Client: Which surface of this Pseudomonadota thioesterase does the 64-residue minibinder cover?

The target: MEAIQDAISSIDTLQHMGLEILEANDNRLHIRMPKEGNTNHLGGVYAGAIFTLAEFPFGMMYVAKIGLSEMVPVVGEMTIRYLAPASGDLFVDIQVSDDEWDQIVQGTREKGKLKLEREIEVKDADGNVNSIIKATYFSLMLPK

The starting binder: STPPIVIPLMTQIVFALDEEKEKTIDLSKYDINDKELDGLLEMISRVEGYTYELDGDILTVYRH

Computed backbone of the complex, before any changes:
Amino acid sequence: MEAIQDAISSIDTLQHMGLEILEANDNRLHIRMPKEGNTNHLGGVYAGAIFTLAEFPFGMMYVAKIGLSEMVPVVGEMTIRYLAPASGDLFVDIQVSDDEWDQIVQGTREKGKLKLEREIEVKDADGNVNSIIKATYFSLMLPK
Amino acid sequence: STPPIVIPLMTQIVFALDEEKEKTIDLSKYDINDKELDGLLEMISRVEGYTYELDGDILTVYRH
Repeated sequence: MEAIQDAISSIDTLQHMGLEILEANDNRLHIRMPKEGNTNHLGGVYAGAIFTLAEFPFGMMYVAKIGLSEMVPVVGEMTIRYLAPASGDLFVDIQVSDDEWDQIVQGTREKGKLKLEREIEVKDADGNVNSIIKATYFSLMLPK
Repeated sequence: STPPIVIPLMTQIVFALDEEKEKTIDLSKYDINDKELDGLLEMISRVEGYTYELDGDILTVYRH
């Protein structure tokens, strides 16, 4: 999806992370964050970079799928648990089915706001879970 | 300058009312203009179960 690549390239912080989009469509956003360029001064991966990698993908998928003219996503709370040292590249893989998108759109239209809870896993190259984020979003109807 | 305040205020309201039955905001703190206030009140009015009272600059939003 060109829209997601364009959005990443336009945001200085995300651009500086050196992100590689492995797959991007309406139902999946799969991203690699290289360790290089995202290290702390102890040689590990900077915890703020891990949080950022987990934080930004869902909102971008929402905007790419739904736009910003009728409804908008906002984040209310995110909690991250760092479960293991990060010694290499890290990955996030966000999947949203067509049924989930339909539920978000219809629920937001019907109720004016919809609470969305997601668990996001950040994984290393071997597929082991490095960090887990619990995120609370709201989908909000915009004024006409 | 006029800040883009409507979505942040609505976010504050919906986050607070996820746990509480009412939220009070002193709008005088935010430099909100009439168009922005109308937009905010429209968003609140669209939420199922929300009502509001506006007394001067004091906005109170209720969840039922």

Consultant: It covers a set of strands and adjoining loops. The target offers a hydrophobic patch of V74, F138, L140, L142 and P143, bordered by K111, K113, K115 and K144. The binder meets it mainly with two helices and a loop. All structures and binding changes here come from computational assessment of predicted interfaces, not from measurement. Each candidate is compared with the template, the best design so far.

Client: What does M43Q in the binder's second helix do?

Consultant: It is expected to hurt. M43 rests against target L140, L142 and P143. Glutamine hydrogen-bonds to the backbone of target M141 but leaves both leucines, and the bond apparently cannot repay that lost hydrophobic packing.

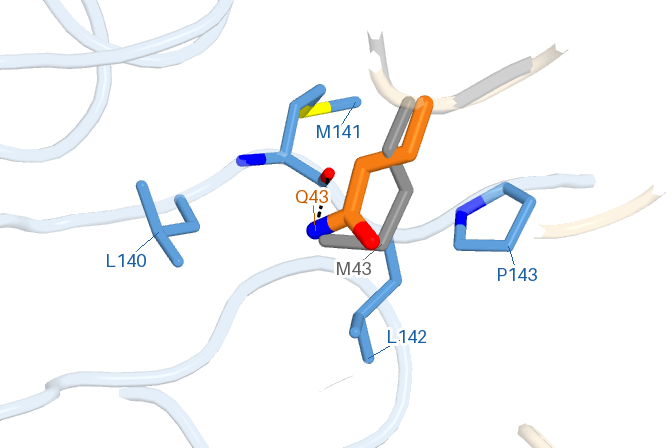
M43Q beside target L140 to P143, with the old side chain gray, the new one orange and target residues blue. Here and below, any dashes link polar atoms that lie close in one sampled model; the discussion ignores those that don't recur across predictions.

Client: How about T11N+D18T+R46D?

Consultant: Predicted affinity falls sharply, and the binder cannot be placed reliably. In the template, T11 touches target V74, D18 forms a salt bridge with target K115, and R46 hydrogen-bonds to the backbone of target L142. Disturbing any of these could be responsible.

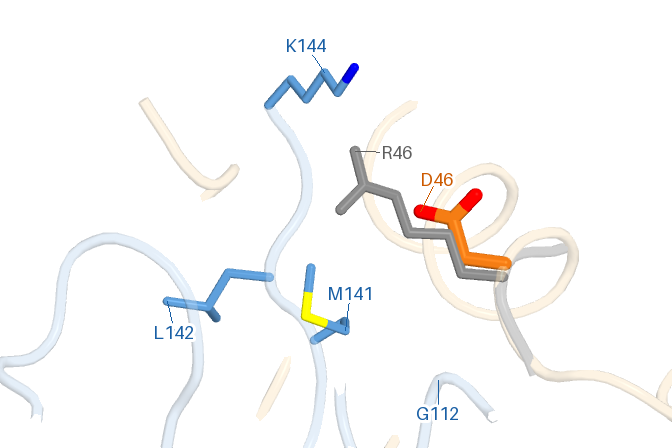
R46D overlaid on the template's pose, near target M141, L142 and K144.

Client: And V14E, in the first helix?

Consultant: This candidate scores far below the template, with no dependable pose. V14 nestles among target K113, F138 and L140. Despite the nearby lysine, burying a carboxylate against two hydrophobic side chains is probably too costly.

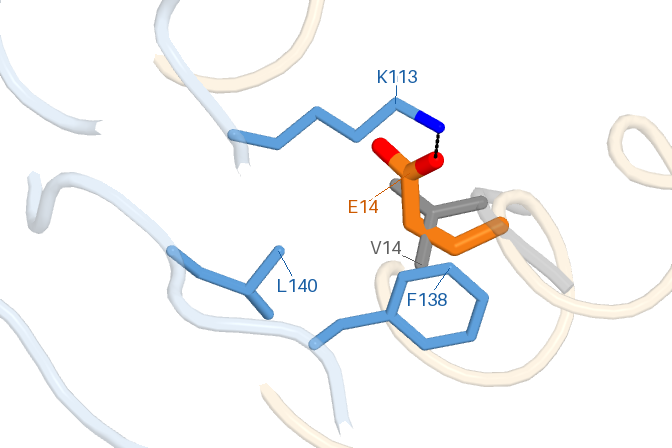
V14E with target K113, F138 and L140.

Client: What about F15I next door?

Consultant: Computed binding goes up, so F15I enters the template. Both side chains lie against target G76, while binder Y50 loses its contact with target K113. Glycine leaves the strand's backbone exposed, and the smaller isoleucine may fit it more comfortably, though the contacts do not settle why.

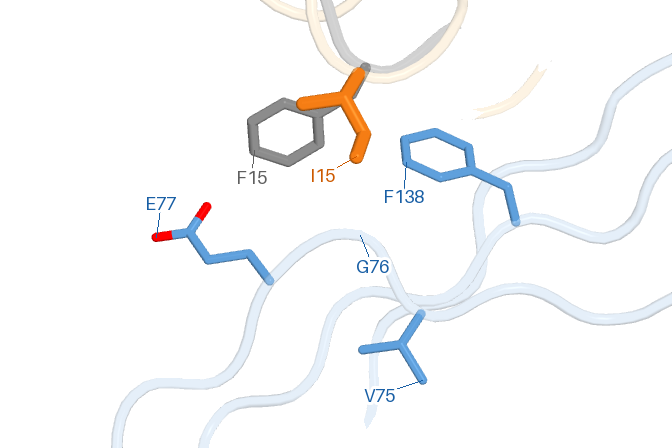
F15I with target V75, G76, E77 and F138.

Client: What happens with M10R?

Consultant: It is expected to be a much weaker binder, and its placement is uncertain. M10, in the first helix, only grazes target L140, so lost contact explains little. Arginine may bring a charge too close to the hydrophobic patch.

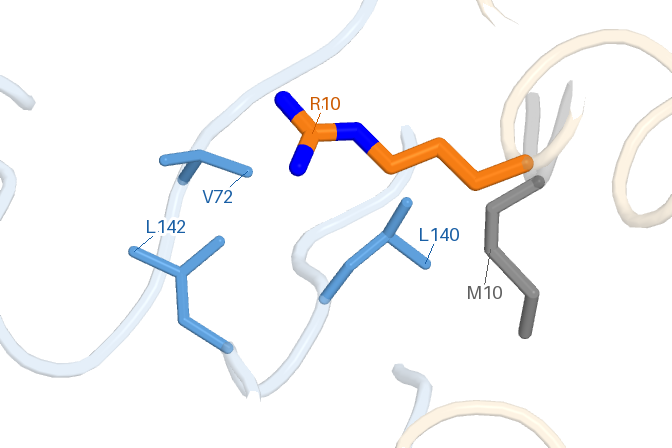
M10R near target V72, L140 and L142.

Client: And G39D+L41K+R46N, all in the second helix?

Consultant: Predicted affinity rises, and all three are carried forward. D39 leans on target P143, which glycine hardly reached, while K41 makes no lasting contact. N46 gives up arginine's hydrogen bond to target L142, and binder I7 leaves target V72 and L142. Less positive charge near target K144 might compensate, but no single replacement can take the credit.

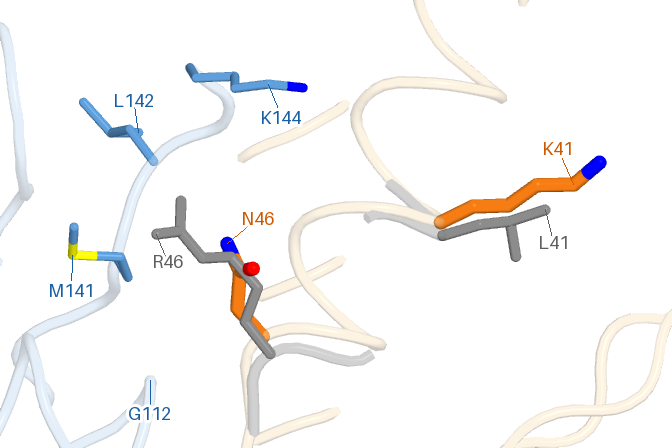
R46N and L41K with target G112, M141, L142 and K144.

Client: How does T11I+E42D+V47T fare?

Consultant: Computed binding goes down steeply. I11 and D42 keep their predecessors' contacts, but T47, in the binder's loop, loses target G112 while retaining K113. Binder M43 also slips off target L140, and binder E48 loses its salt bridge to target K111. A polar residue at 47 may unsettle this region, although I11 could contribute.

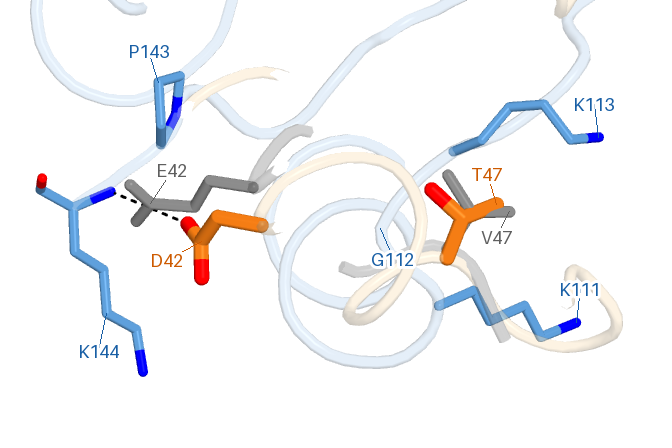
V47T and E42D with target K111 to K113, P143 and K144.

Client: What does E42D do alone?

Consultant: It scores about level with the template, which keeps E42. The shorter acid still touches target P143 and hydrogen-bonds to the backbone of K144. That suggests the previous drop involves T11I, V47T or the combination.

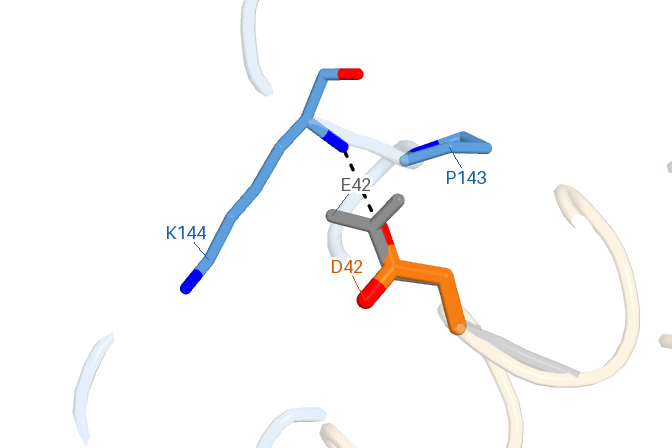
E42D beside target P143 and K144.

Client: And I15F+D39E+E42D?

Consultant: Together they are expected to hurt. Phenylalanine spreads beyond target G76 to V75, T136, Y137 and F138, while both acids keep their contacts. Touching more residues need not mean fitting better. The result agrees with the earlier preference for isoleucine, though D39E may share the blame.

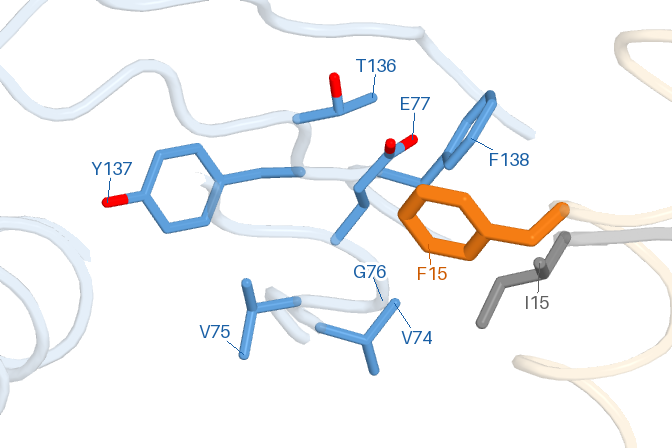
I15F with target V74 to E77 and T136 to F138.

Client: What about V14A+D18R+E42L?

Consultant: Predicted affinity falls a long way, and no trustworthy pose emerges. Alanine offers less surface to target F138, arginine puts a positive charge where D18 pairs with target K115, and leucine's side chain cannot hydrogen-bond to target K144. Each is a plausible cost.

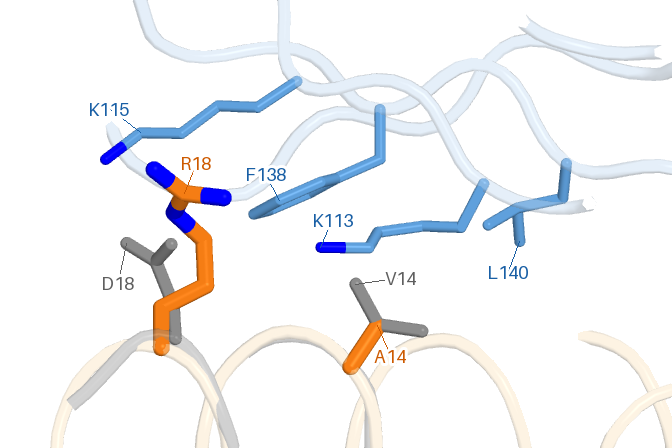
D18R and V14A overlaid on the template's pose, with target K113, K115, F138 and L140.

Client: How does V14S compare?

Consultant: It scores below the template. Serine still touches target K113 and F138, and both its backbone and binder Y50 gain hydrogen bonds to K113. Those apparently do not make up for valine's branched, nonpolar bulk, a reading that also fits V14E.

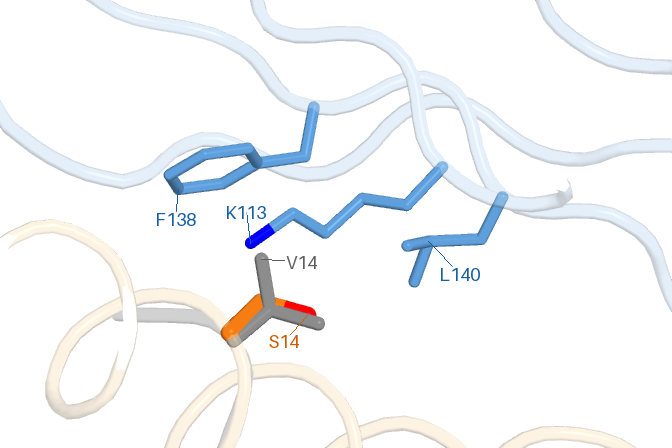
V14S among target K113, F138 and L140.

Client: What comes of D39W+M43V+V47D?

Consultant: Computed binding goes down heavily, leaving the binder's position in doubt. Valine may be too short to reach the target leucines that M43 covers, aspartate puts a charge where V47 meets target G112 and K113, and tryptophan could crowd target P143. Their effects cannot be separated.

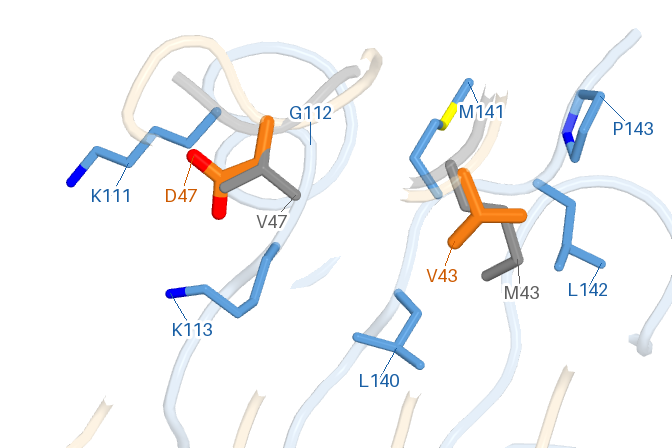
M43V and V47D with target K111 to K113 and L140 to P143.

Client: And T11I+D39S+M43W?

Consultant: That is expected to be a weaker binder. I11 and S39 still touch target V74 and P143, respectively. W43, like glutamine earlier, trades both target leucines for a hydrogen bond to the M141 backbone. Binder I7 and M10 pick up those leucines, but E42 loses its contacts and E48 its salt bridge, perhaps because the bulky ring shifts the helix.

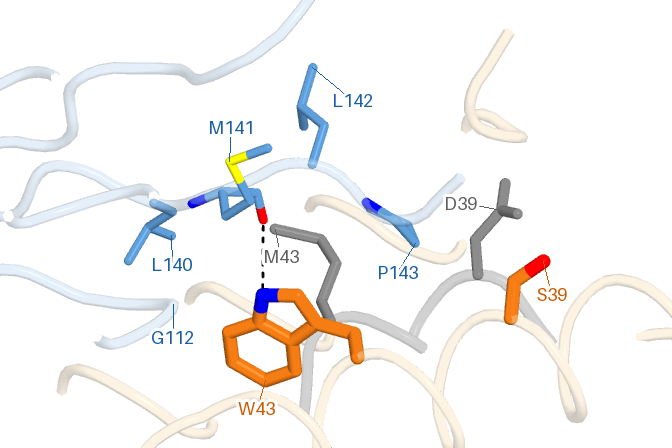
M43W and D39S with target G112 and L140 to P143.

Client: What does E48K do in the binder's loop?

Consultant: Predicted affinity is essentially unchanged, and E48 stays. The salt bridge with target K111 disappears, but the packing and the backbone-to-backbone hydrogen bond remain. Exposed salt bridges often add little because water competes for the charges, which may apply here.

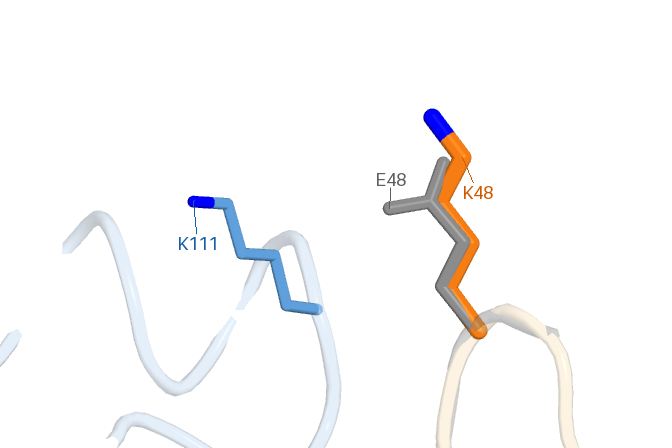
E48K beside target K111.

Client: How about P8H, in the first helix?

Consultant: It is expected to help, and it joins the template. Neither proline nor histidine has a steady target contact, but binder T2 now settles against target L142 and P143. The effect is probably indirect: removing proline's backbone constraint may let the binder's N-terminal stretch reposition.

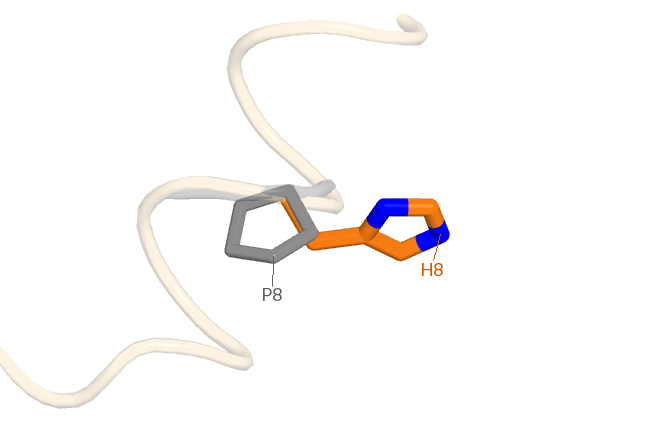
P8H on the binder, with no target residue near enough to be drawn.

Client: And E42D+M43K+E48R?

Consultant: This candidate scores far below the template and has no reliable pose. E42D alone and a positive charge at 48 were each tolerated earlier, so suspicion falls on M43K, which would bring a charge against target L140 and L142. That remains an inference.

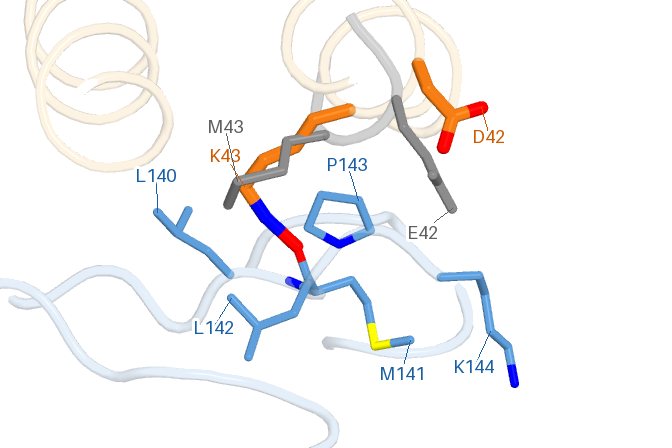
M43K and E42D with target L140 to K144.

Client: What about E42K+M43S+E48A at the same positions?

Consultant: Predicted affinity falls sharply. K42 keeps target P143 but loses the hydrogen bond to K144, and S43 only brushes P143, abandoning both leucines. A48 retains the backbone bond to target K111 without the salt bridge. The losses at 42 and 43 look the likelier causes.

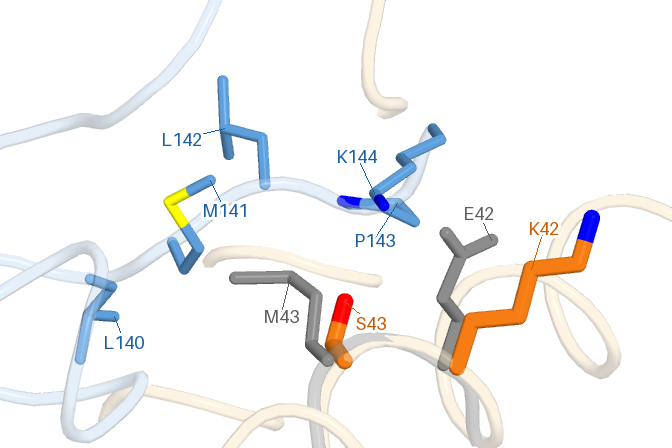
M43S and E42K with target L140 to K144.

Client: How does I15F+D39S+M43W do?

Consultant: Computed binding goes down. F15 adds target V74, V75 and F138 to its G76 contact, and S39 stays on P143. W43 again exchanges the target leucines for the M141 backbone, while binder E42 again lets go of target P143 and K144. The repeated pattern suggests tryptophan fits poorly, though D39S accompanies it both times.

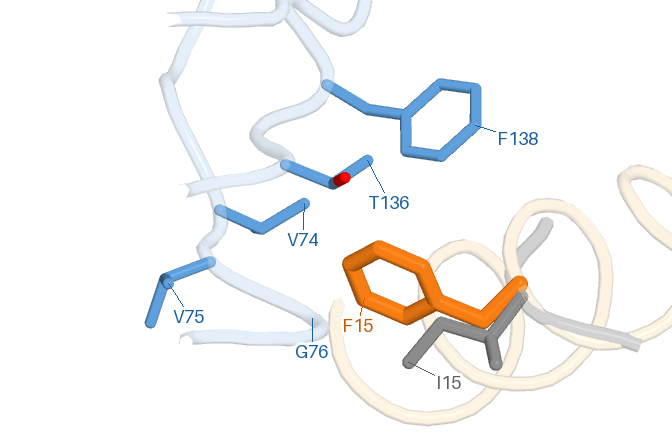
I15F with target V74, V75, G76, T136 and F138.

Client: Which design is best overall?

Consultant: The one carrying P8H+F15I+G39D+L41K+R46N. It is expected to be a much stronger binder than the start, and its interface is predicted with confidence.

Its sequence: STPPIVIHLMTQIVIALDEEKEKTIDLSKYDINDKELDDLKEMISNVEGYTYELDGDILTVYRH

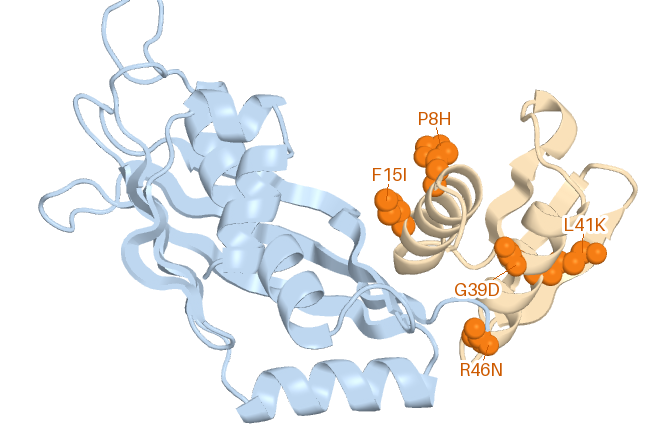
The whole final complex, with the target pale blue, the binder pale orange and side chains that differ from the start as orange spheres.

Client: So what does this target want from a binder?

Consultant: The predictions favor a hydrophobic center of moderately sized side chains: binder V14 against target K113, F138 and L140, I15 over target G76, and flexible M43 across target L140, L142 and P143. Binder T11 on target V74 and V47 on target G112 and K113 seem worth keeping, though neither is changed alone.

Around that center, they favor D18 paired with target K115, D39 on target P143, and either acid at 42 to reach the backbone of target K144. The evidence for D18, D39 and N46 comes only from combined replacements. At binder position 48, backbone pairing with target K111 appears to matter more than charge, and histidine is preferred to proline at position 8, outside the direct interface.

They argue against charge at binder positions 10 and 14, even with target lysines nearby, against polar replacements at 14 and 43, and probably against large aromatic rings at 15 and 43. On this surface, an extra hydrogen bond is not expected to repay the loss of well-fitted hydrophobic packing.